Substitutions in a nanobody against a NodB homology domain

The target is a NodB homology domain-containing protein from a Lachnospiraceae bacterium: MKIAFFVVGKTDDESKEAYRRIVEEGHTLGMHSYSHDYDQIYRSVDDFDKDFTKLWDLLYDIIGYRPRIYRFPGGSANQVNPDGMEKFIRYLNDKSVVYFDWNVVNKDVPPIQQIEADSIE

The starting nanobody is: QVQLQESGGGLVQAGGSLRLSCAASGTTSSIDIMGWYRQAPGKERELVAGIYSNGYTFYADSVKSRFTISRDNAKNTVYLQMNSLKPEDTAVYYCAAESETFIVELYWGQGTQVTVSS

A model of the two together, with the target as the first chain:
Amino acid sequence: MKIAFFVVGKTDDESKEAYRRIVEEGHTLGMHSYSHDYDQIYRSVDDFDKDFTKLWDLLYDIIGYRPRIYRFPGGSANQVNPDGMEKFIRYLNDKSVVYFDWNVVNKDVPPIQQIEADSIE
Amino acid sequence: QVQLQESGGGLVQAGGSLRLSCAASGTTSSIDIMGWYRQAPGKERELVAGIYSNGYTFYADSVKSRFTISRDNAKNTVYLQMNSLKPEDTAVYYCAAESETFIVELYWGQGTQVTVSS
């Protein structure tokens, strides 16, 4: 069964092989920020962009295409930035990246499911 | 590895209340989000409510004004207060948790039955 895996950034060989295996087994590779550092990435769109782009470029170099789905650390309505999350949602929209939360209606992307693929380590 | 243990399910009349608890054990230091799904017979498992470690909450539309999720980070425990229960809330309720490891991993409890009679 094809499912989505949301990953953070890692550069060691074992992690890079895991990214490749997700795609090779027919699963959808998604993003969950490079650092998963709420307080850093939500300081500004520039800081979010740096983290996003770091992960986006890393994954492109490994799997040969840019992933199109994202889950926000802390969720899409968190209050880490006092101005809210609208600017970061707009940032993803401008790049044609769709974000998901736990309450997503799953018409085109299956819910995250425990292990029907081979183990991802 | 994370293990999740639900409690608090049972039989209740429509209009009644139940409080579910879910305690996480094992390697819990990286758990970011905890919450609840439910599955009625013949239906897909659906999200009910969730809570992030920073306190942000979210709810399915069908339960939003009636259910309240809360979390005790020190105990790695999440609670679901279910008020004004309806027969359509009848389901097995599953605790779920996500960790922020290399790959976001989703853990499930064994489920607790909630039955709302009319």

The site of interest on the target includes strand residues F5, F6, V7 and R71, and helix residues S15, A18, Y19 and I22. Loops supply the rest, including V8, K10, H32, H36, Y38, G74, A77 to V80, and W102. Both chains are numbered sequentially, so nanobody positions do not follow an antibody numbering scheme.

All the structures and binding outcomes here are computed, and none comes from an experiment. Each trial makes one or more substitutions in the best nanobody so far, called the parent sequence, and is compared with it. The starting nanobody has no reliably predicted position on the target.

1. The nanobody receives G50Y and F58L in CDR2, along with L106W in CDR3. Without a dependable pose, the old residues have no contacts to describe. The variant is inferior by the score and is dropped. It does not settle on the target either, so there is no structural explanation to offer and no way to separate the three substitutions.

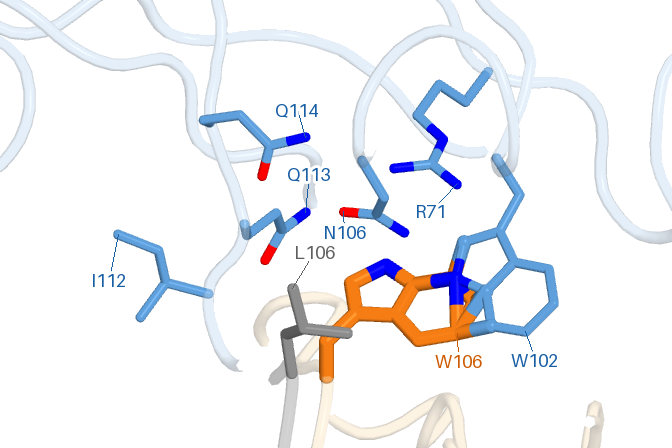
The nanobody's L106W is shown near target R71, W102 and N106, with the old side chain in gray, the new one in orange and target residues in blue. The close-ups each come from a single predicted structure, whose polar contacts are dashed; some don't hold up in repeat predictions, and the text doesn't count them.

2. T101H, F102L and L106D all fall in CDR3, again at positions with no assignable contacts. The modelled interface improves, and this becomes the parent sequence. There is now a credible pose, in which the nanobody's L102 makes a backbone-to-backbone hydrogen bond with target V8 and rests against target K10, S15 and Y19. The nanobody's D106 forms a salt bridge with target R71 and a hydrogen bond to target W102, while its H101 only grazes target V8. A fitted leucine and a complementary charge could plausibly anchor the loop at two points, although the gain belongs to the three substitutions as a set.

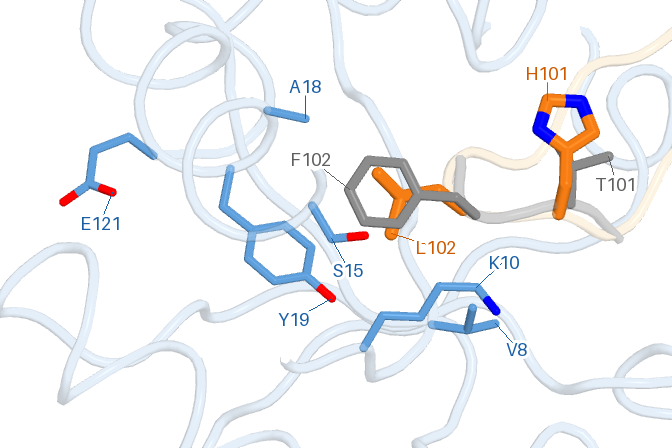
F102L and T101H are shown with target V8, K10, S15, A18 and Y19.

3. This trial combines D32E in CDR1, Y52R in CDR2 and E100I in CDR3. In the parent sequence, D32 lies against target Y38 and hydrogen bonds to it. Y52 contacts target Y38 and G74, with a hydrogen bond to the G74 backbone, and E100 leans on target H36. The score is about level, so the parent sequence stays. The nanobody's E32 has no lasting contact, R52 forms a salt bridge with target D37, and I100 reaches both V8 and H36 on the target. Elsewhere, nanobody I33 meets target Y38 and nanobody E98 hydrogen bonds to target H36. Gains and losses may be cancelling, and a new salt bridge is evidently no guarantee of a better prediction.

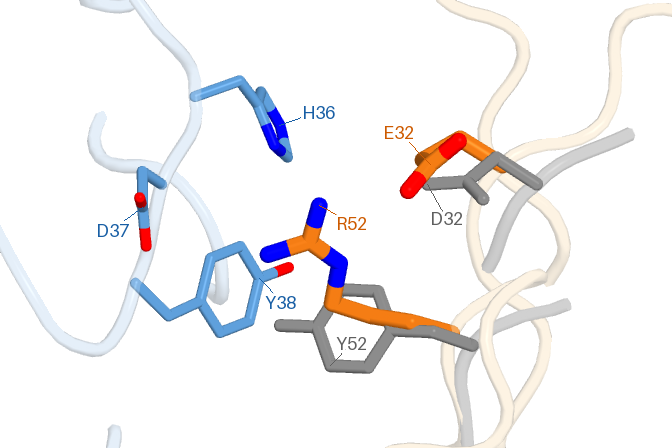
Y52R and D32E are shown beside target H36, D37 and Y38, with the old binder laid onto the new pose.

4. Y52V is tested alone, replacing the CDR2 tyrosine that touches target Y38 and G74 and hydrogen bonds to the G74 backbone. The modelled interface is essentially unchanged, and the substitution is not kept. Valine still contacts target Y38, and the nanobody's I33 takes up contact with target G74. The tyrosine's ring and hydroxyl therefore seem dispensable, perhaps because a neighbor can cover part of the same surface.

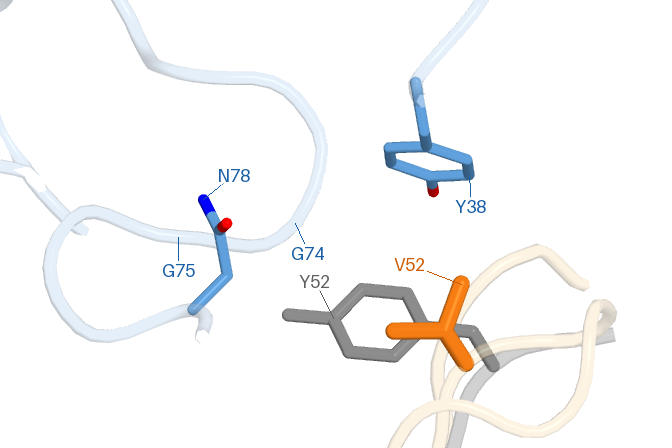
Y52V is shown with target Y38, G74, G75 and N78.

5. L102H changes the CDR3 leucine that sits against target K10, S15 and Y19 and pairs its backbone with target V8. By the score, the result is inferior, and leucine stays. The nanobody no longer has a trustworthy pose at all. Histidine could in principle make the same backbone bond, so the likely problem is its flat, polar ring, which may fit poorly where a branched hydrocarbon did. The starting design, with phenylalanine here, also lacks a pose, though it differs at other positions too.

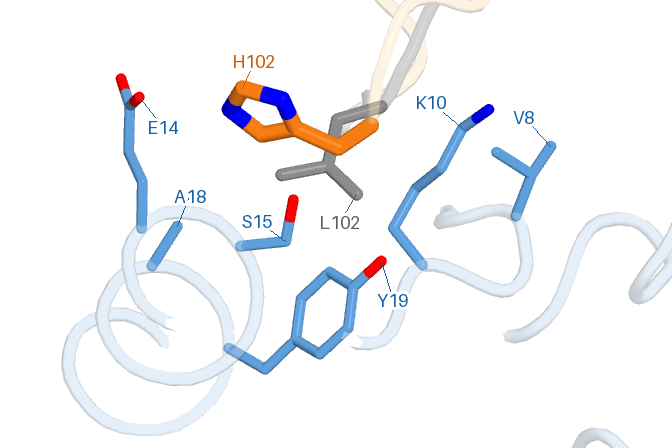
L102H is shown among target V8, K10, S15, A18 and Y19.

6. E100V replaces the CDR3 glutamate that leans on target H36. This variant is superior by the score and is carried forward. Valine keeps the contact with target H36 and adds target V8 and H32. The likely reason is that a compact nonpolar group fits among these side chains without the cost of partly burying a charge. Isoleucine also reaches target V8 in trial 3, where the accompanying substitutions may mask any benefit.

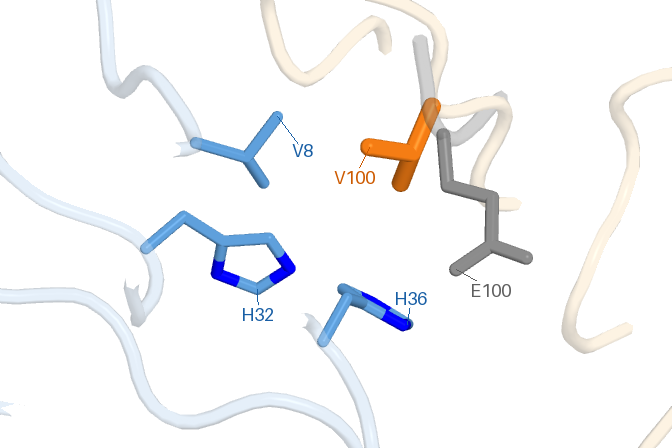
E100V is shown with target V8, H32 and H36.

7. In CDR3, V104R changes a valine that contacts target F6 and H32 and shares a backbone hydrogen bond with F6. The modelled interface deteriorates, so valine remains. Arginine preserves those interactions and adds a hydrogen bond, involving backbone, to target N106, but it also presses against the positively charged target R71. The nanobody's E98 loses its salt bridge to that residue, and its Y52 loses the hydrogen bond to target G74. Charge repulsion and the disrupted salt bridge probably outweigh the added contacts.

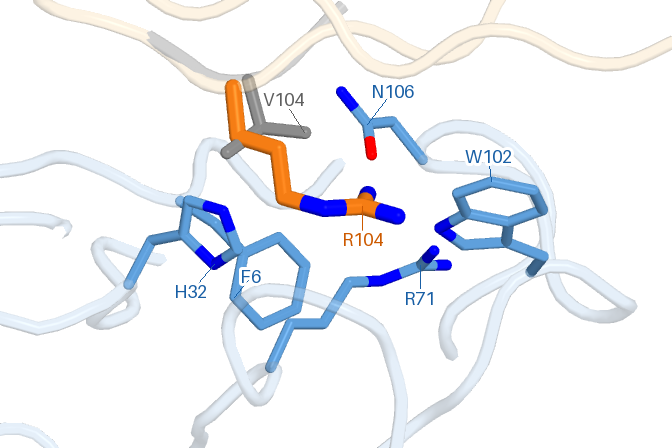
V104R is shown with target F6, H32, R71, W102 and N106.

8. Each CDR gets one substitution: I33V, Y52I and E105T. Beforehand, the nanobody's I33 touches target W102, Y52 touches target G74 and hydrogen bonds to its backbone, and E105 has no consistent partner. The combination is superior by the score, and all three enter the parent sequence. The pose shifts, with V33 still on target W102, I52 against target Y38 and G74, and T105 still without a partner. Smaller side chains may let the nanobody seat differently, but the contacts do not reveal which substitution matters. As in trial 4, position 52 manages without its hydroxyl.

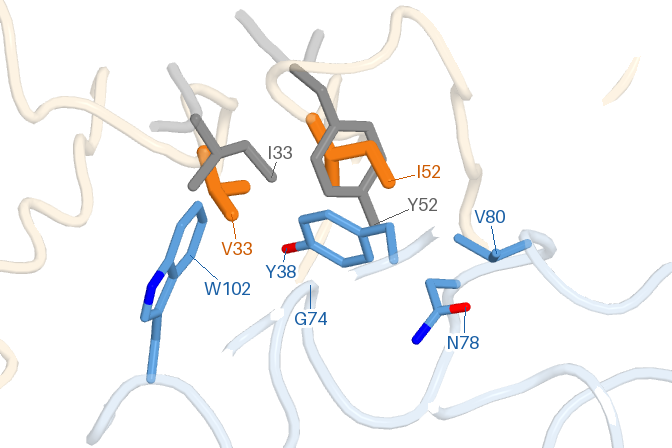
Y52I and I33V are shown with target Y38, G74, N78, V80 and W102.

9. T57S removes a methyl group from a CDR2 residue that only brushes target Q79. The score hardly moves, and threonine is retained. Serine brushes target Q79 in the same way, as one might expect at the rim of an interface, where a methyl group has little to do.

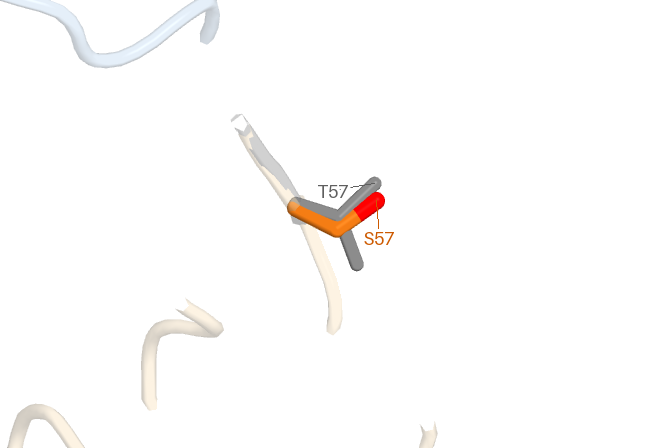
T57S is shown with no target residue close enough to be drawn.

10. F58M swaps out the CDR2 phenylalanine lying against target A77 and N78. The two versions come out about even, and the parent sequence is unchanged. Methionine keeps the contact with target A77 but not the one with N78. This suggests that the patch does not specifically require an aromatic ring.

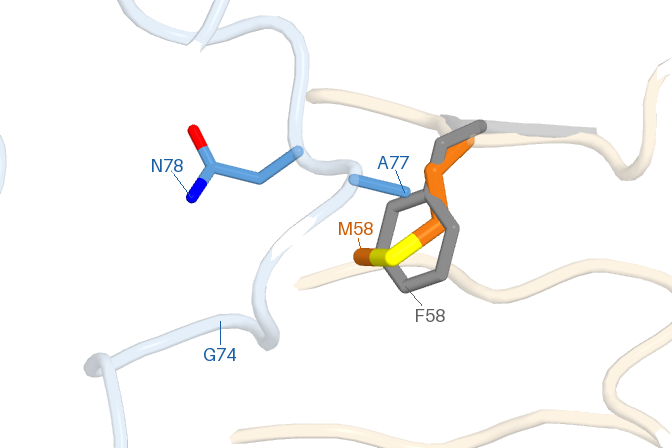
F58M is shown with target G74, A77 and N78.

11. G35A in CDR1 accompanies E98D and D106K in CDR3. The nanobody's G35 has no regular target contact, while E98 and D106 each form a salt bridge with target R71. E98 also hydrogen bonds to target H32 and touches target W102. The modelled interface deteriorates, and the set is discarded. Both salt bridges disappear: D98 hydrogen bonds to target W102 instead, K106 only skims that tryptophan, and A35 still has no partner. As the pose shifts, nanobody Y37, I52 and F58 gain interactions with target W102, while nanobody D32 stops lying against target Y38. Shortening one acid and reversing the charge of the other is the likeliest cause, although no substitution is isolated.

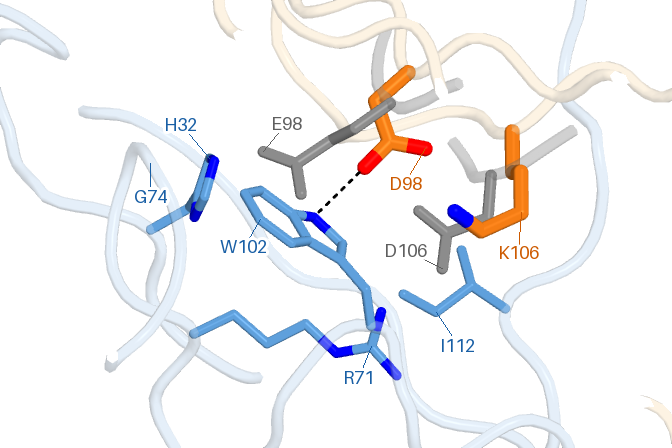
E98D and D106K are shown with target H32, R71, G74 and W102.

12. The substitutions are G35W in CDR1, I52N in CDR2 and D106E in CDR3. In the parent sequence, G35 has no steady partner, I52 contacts target Y38 and G74, and D106 pairs with target R71. This variant is far inferior by the score and is not kept. W35 lies against target G74 and W102, N52 retains only target Y38, and E106 keeps the salt bridge while adding contact with target W102. Nanobody Y56 also gains a hydrogen bond and contact with target D39, and nanobody V100 touches target V8. These contacts do not explain so large a drop. Crowding from a tryptophan in place of glycine is one possibility, as is poorer packing by the polar asparagine.

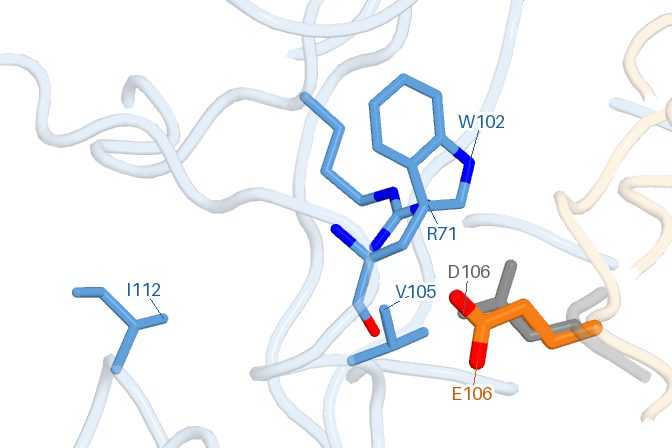
D106E is shown with target R71, W102, V105 and I112.

13. F58T returns to the CDR2 phenylalanine on target A77 and N78. There is no appreciable change in the score, so phenylalanine stays. Threonine touches target A77 and hydrogen bonds to its backbone, which may offset the lost contact with N78. Taken with trial 10, this points to a position that accepts quite different chemistries.

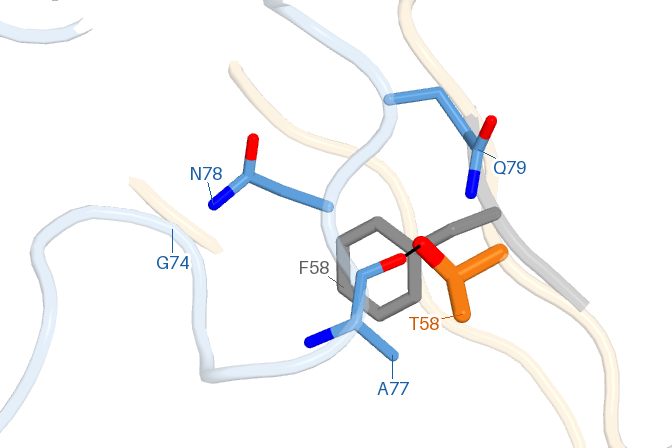
F58T is shown with target G74, A77, N78 and Q79.

14. Y56S trims a CDR2 tyrosine that rests on target V80. The modelled interface improves, and serine joins the parent sequence. It makes only glancing contact with target Q79 and V80, so the gain is not explained by any new interaction. Perhaps the large ring hinders the seating of CDR2 against this target loop.

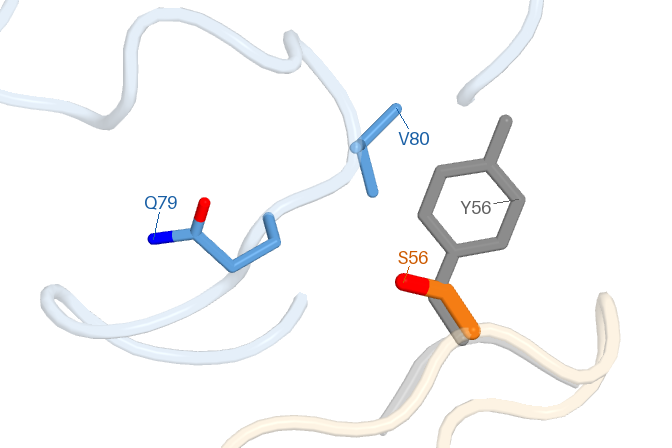
Y56S is shown beside target Q79 and V80.

15. D32F in CDR1 is combined with I52F and F58W in CDR2. The nanobody's D32 contacts target H36 and Y38 and hydrogen bonds to Y38. I52 touches target Y38, G74 and N78, and F58 touches target A77 and N78. By the score the variant is much inferior, and the parent sequence stands. F32 keeps the packing but loses the hydrogen bond, F52 adds target P73 and V80, and W58 adds target G74. Nanobody S53 gains hydrogen bonds with target Y38, and at target W102, nanobody V33 gains contact while W108 loses it. The broader contact gives no clear account of the decline. The lost aspartate bond or the combined bulk may be responsible, though an aromatic at 52 is compatible with a pose in earlier parents.

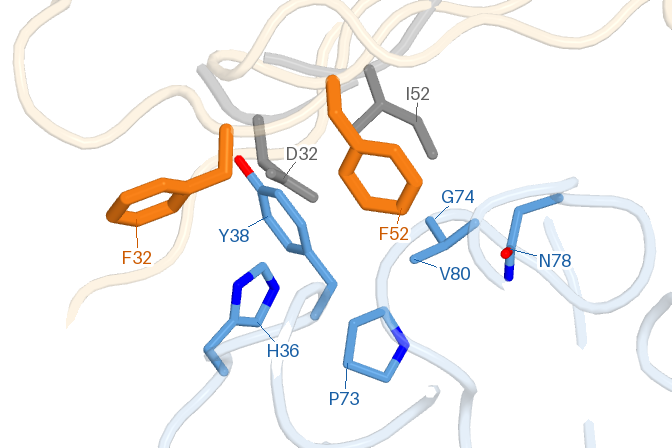
I52F and D32F are shown with target H36, Y38, P73, G74, N78 and V80.

16. N54W and T57A in CDR2 come with V100Q in CDR3. The nanobody's N54 lightly touches target Y38 and V80, T57 grazes target Q79, and V100 sits against target H32 and H36. The modelled interface deteriorates sharply, and none of the three is kept. W54 lies more fully on target Y38 and V80, A57 still grazes Q79, and Q100 retains only H36. Nanobody V33 and E98 gain contact with target W102. Glutamine resembles the glutamate replaced in trial 6, so it may undo that gain, but the bulky tryptophan could contribute as well.

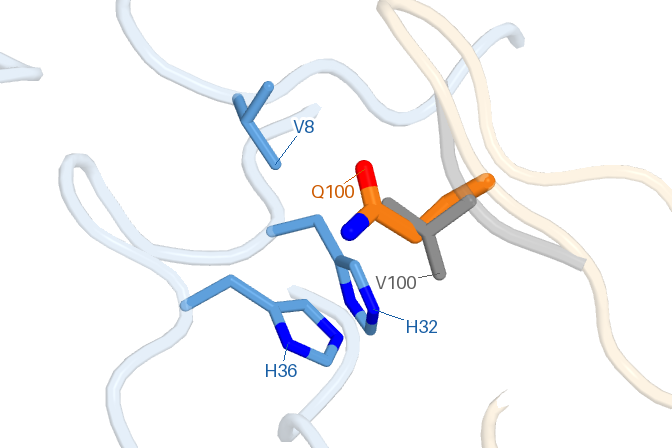
V100Q is shown with target V8, H32 and H36.

The best design overall is the one from trial 14, carrying I33V, Y52I, Y56S, E100V, T101H, F102L, E105T and L106D. It is far superior to the start by the score and has a confidently predicted interface. Its sequence is: QVQLQESGGGLVQAGGSLRLSCAASGTTSSIDVMGWYRQAPGKERELVAGIISNGSTFYADSVKSRFTISRDNAKNTVYLQMNSLKPEDTAVYYCAAESVHLIVTDYWGQGTQVTVSS

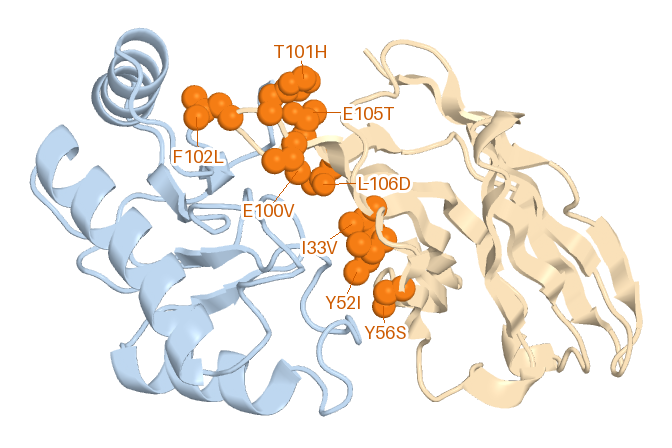
The whole final complex is shown with the target in pale blue, the nanobody in pale orange and the side chains that differ from the start as orange spheres.

For this target, the predictions favor an interface built mainly on CDR3. The nanobody's L102 and V104 make backbone hydrogen bonds with target V8 and F6, and I103 between them lies on target F5. Branched nonpolar side chains suit this stretch: leucine at 102 against target K10, S15 and Y19, valine at 100 against target H32 and H36, and valine at 104 against target F6, H32 and R71. The favored design also has acids at 98 and 106, both paired with target R71.

Around that core, nanobody D32 hydrogen bonds to target Y38, I52 covers target Y38, G74 and N78, and the framework residues Y37 and W108 contact target W102. The predictions prefer serine to tyrosine at nanobody position 56, while tolerating serine at 57 and methionine or threonine at 58.

They argue against histidine at nanobody position 102, a return to glutamate at 100, and positive charge close to target R71. Sets of substitutions that add large aromatics to CDR1 or CDR2 also fare poorly, even when they add contacts, although no single ring can be blamed.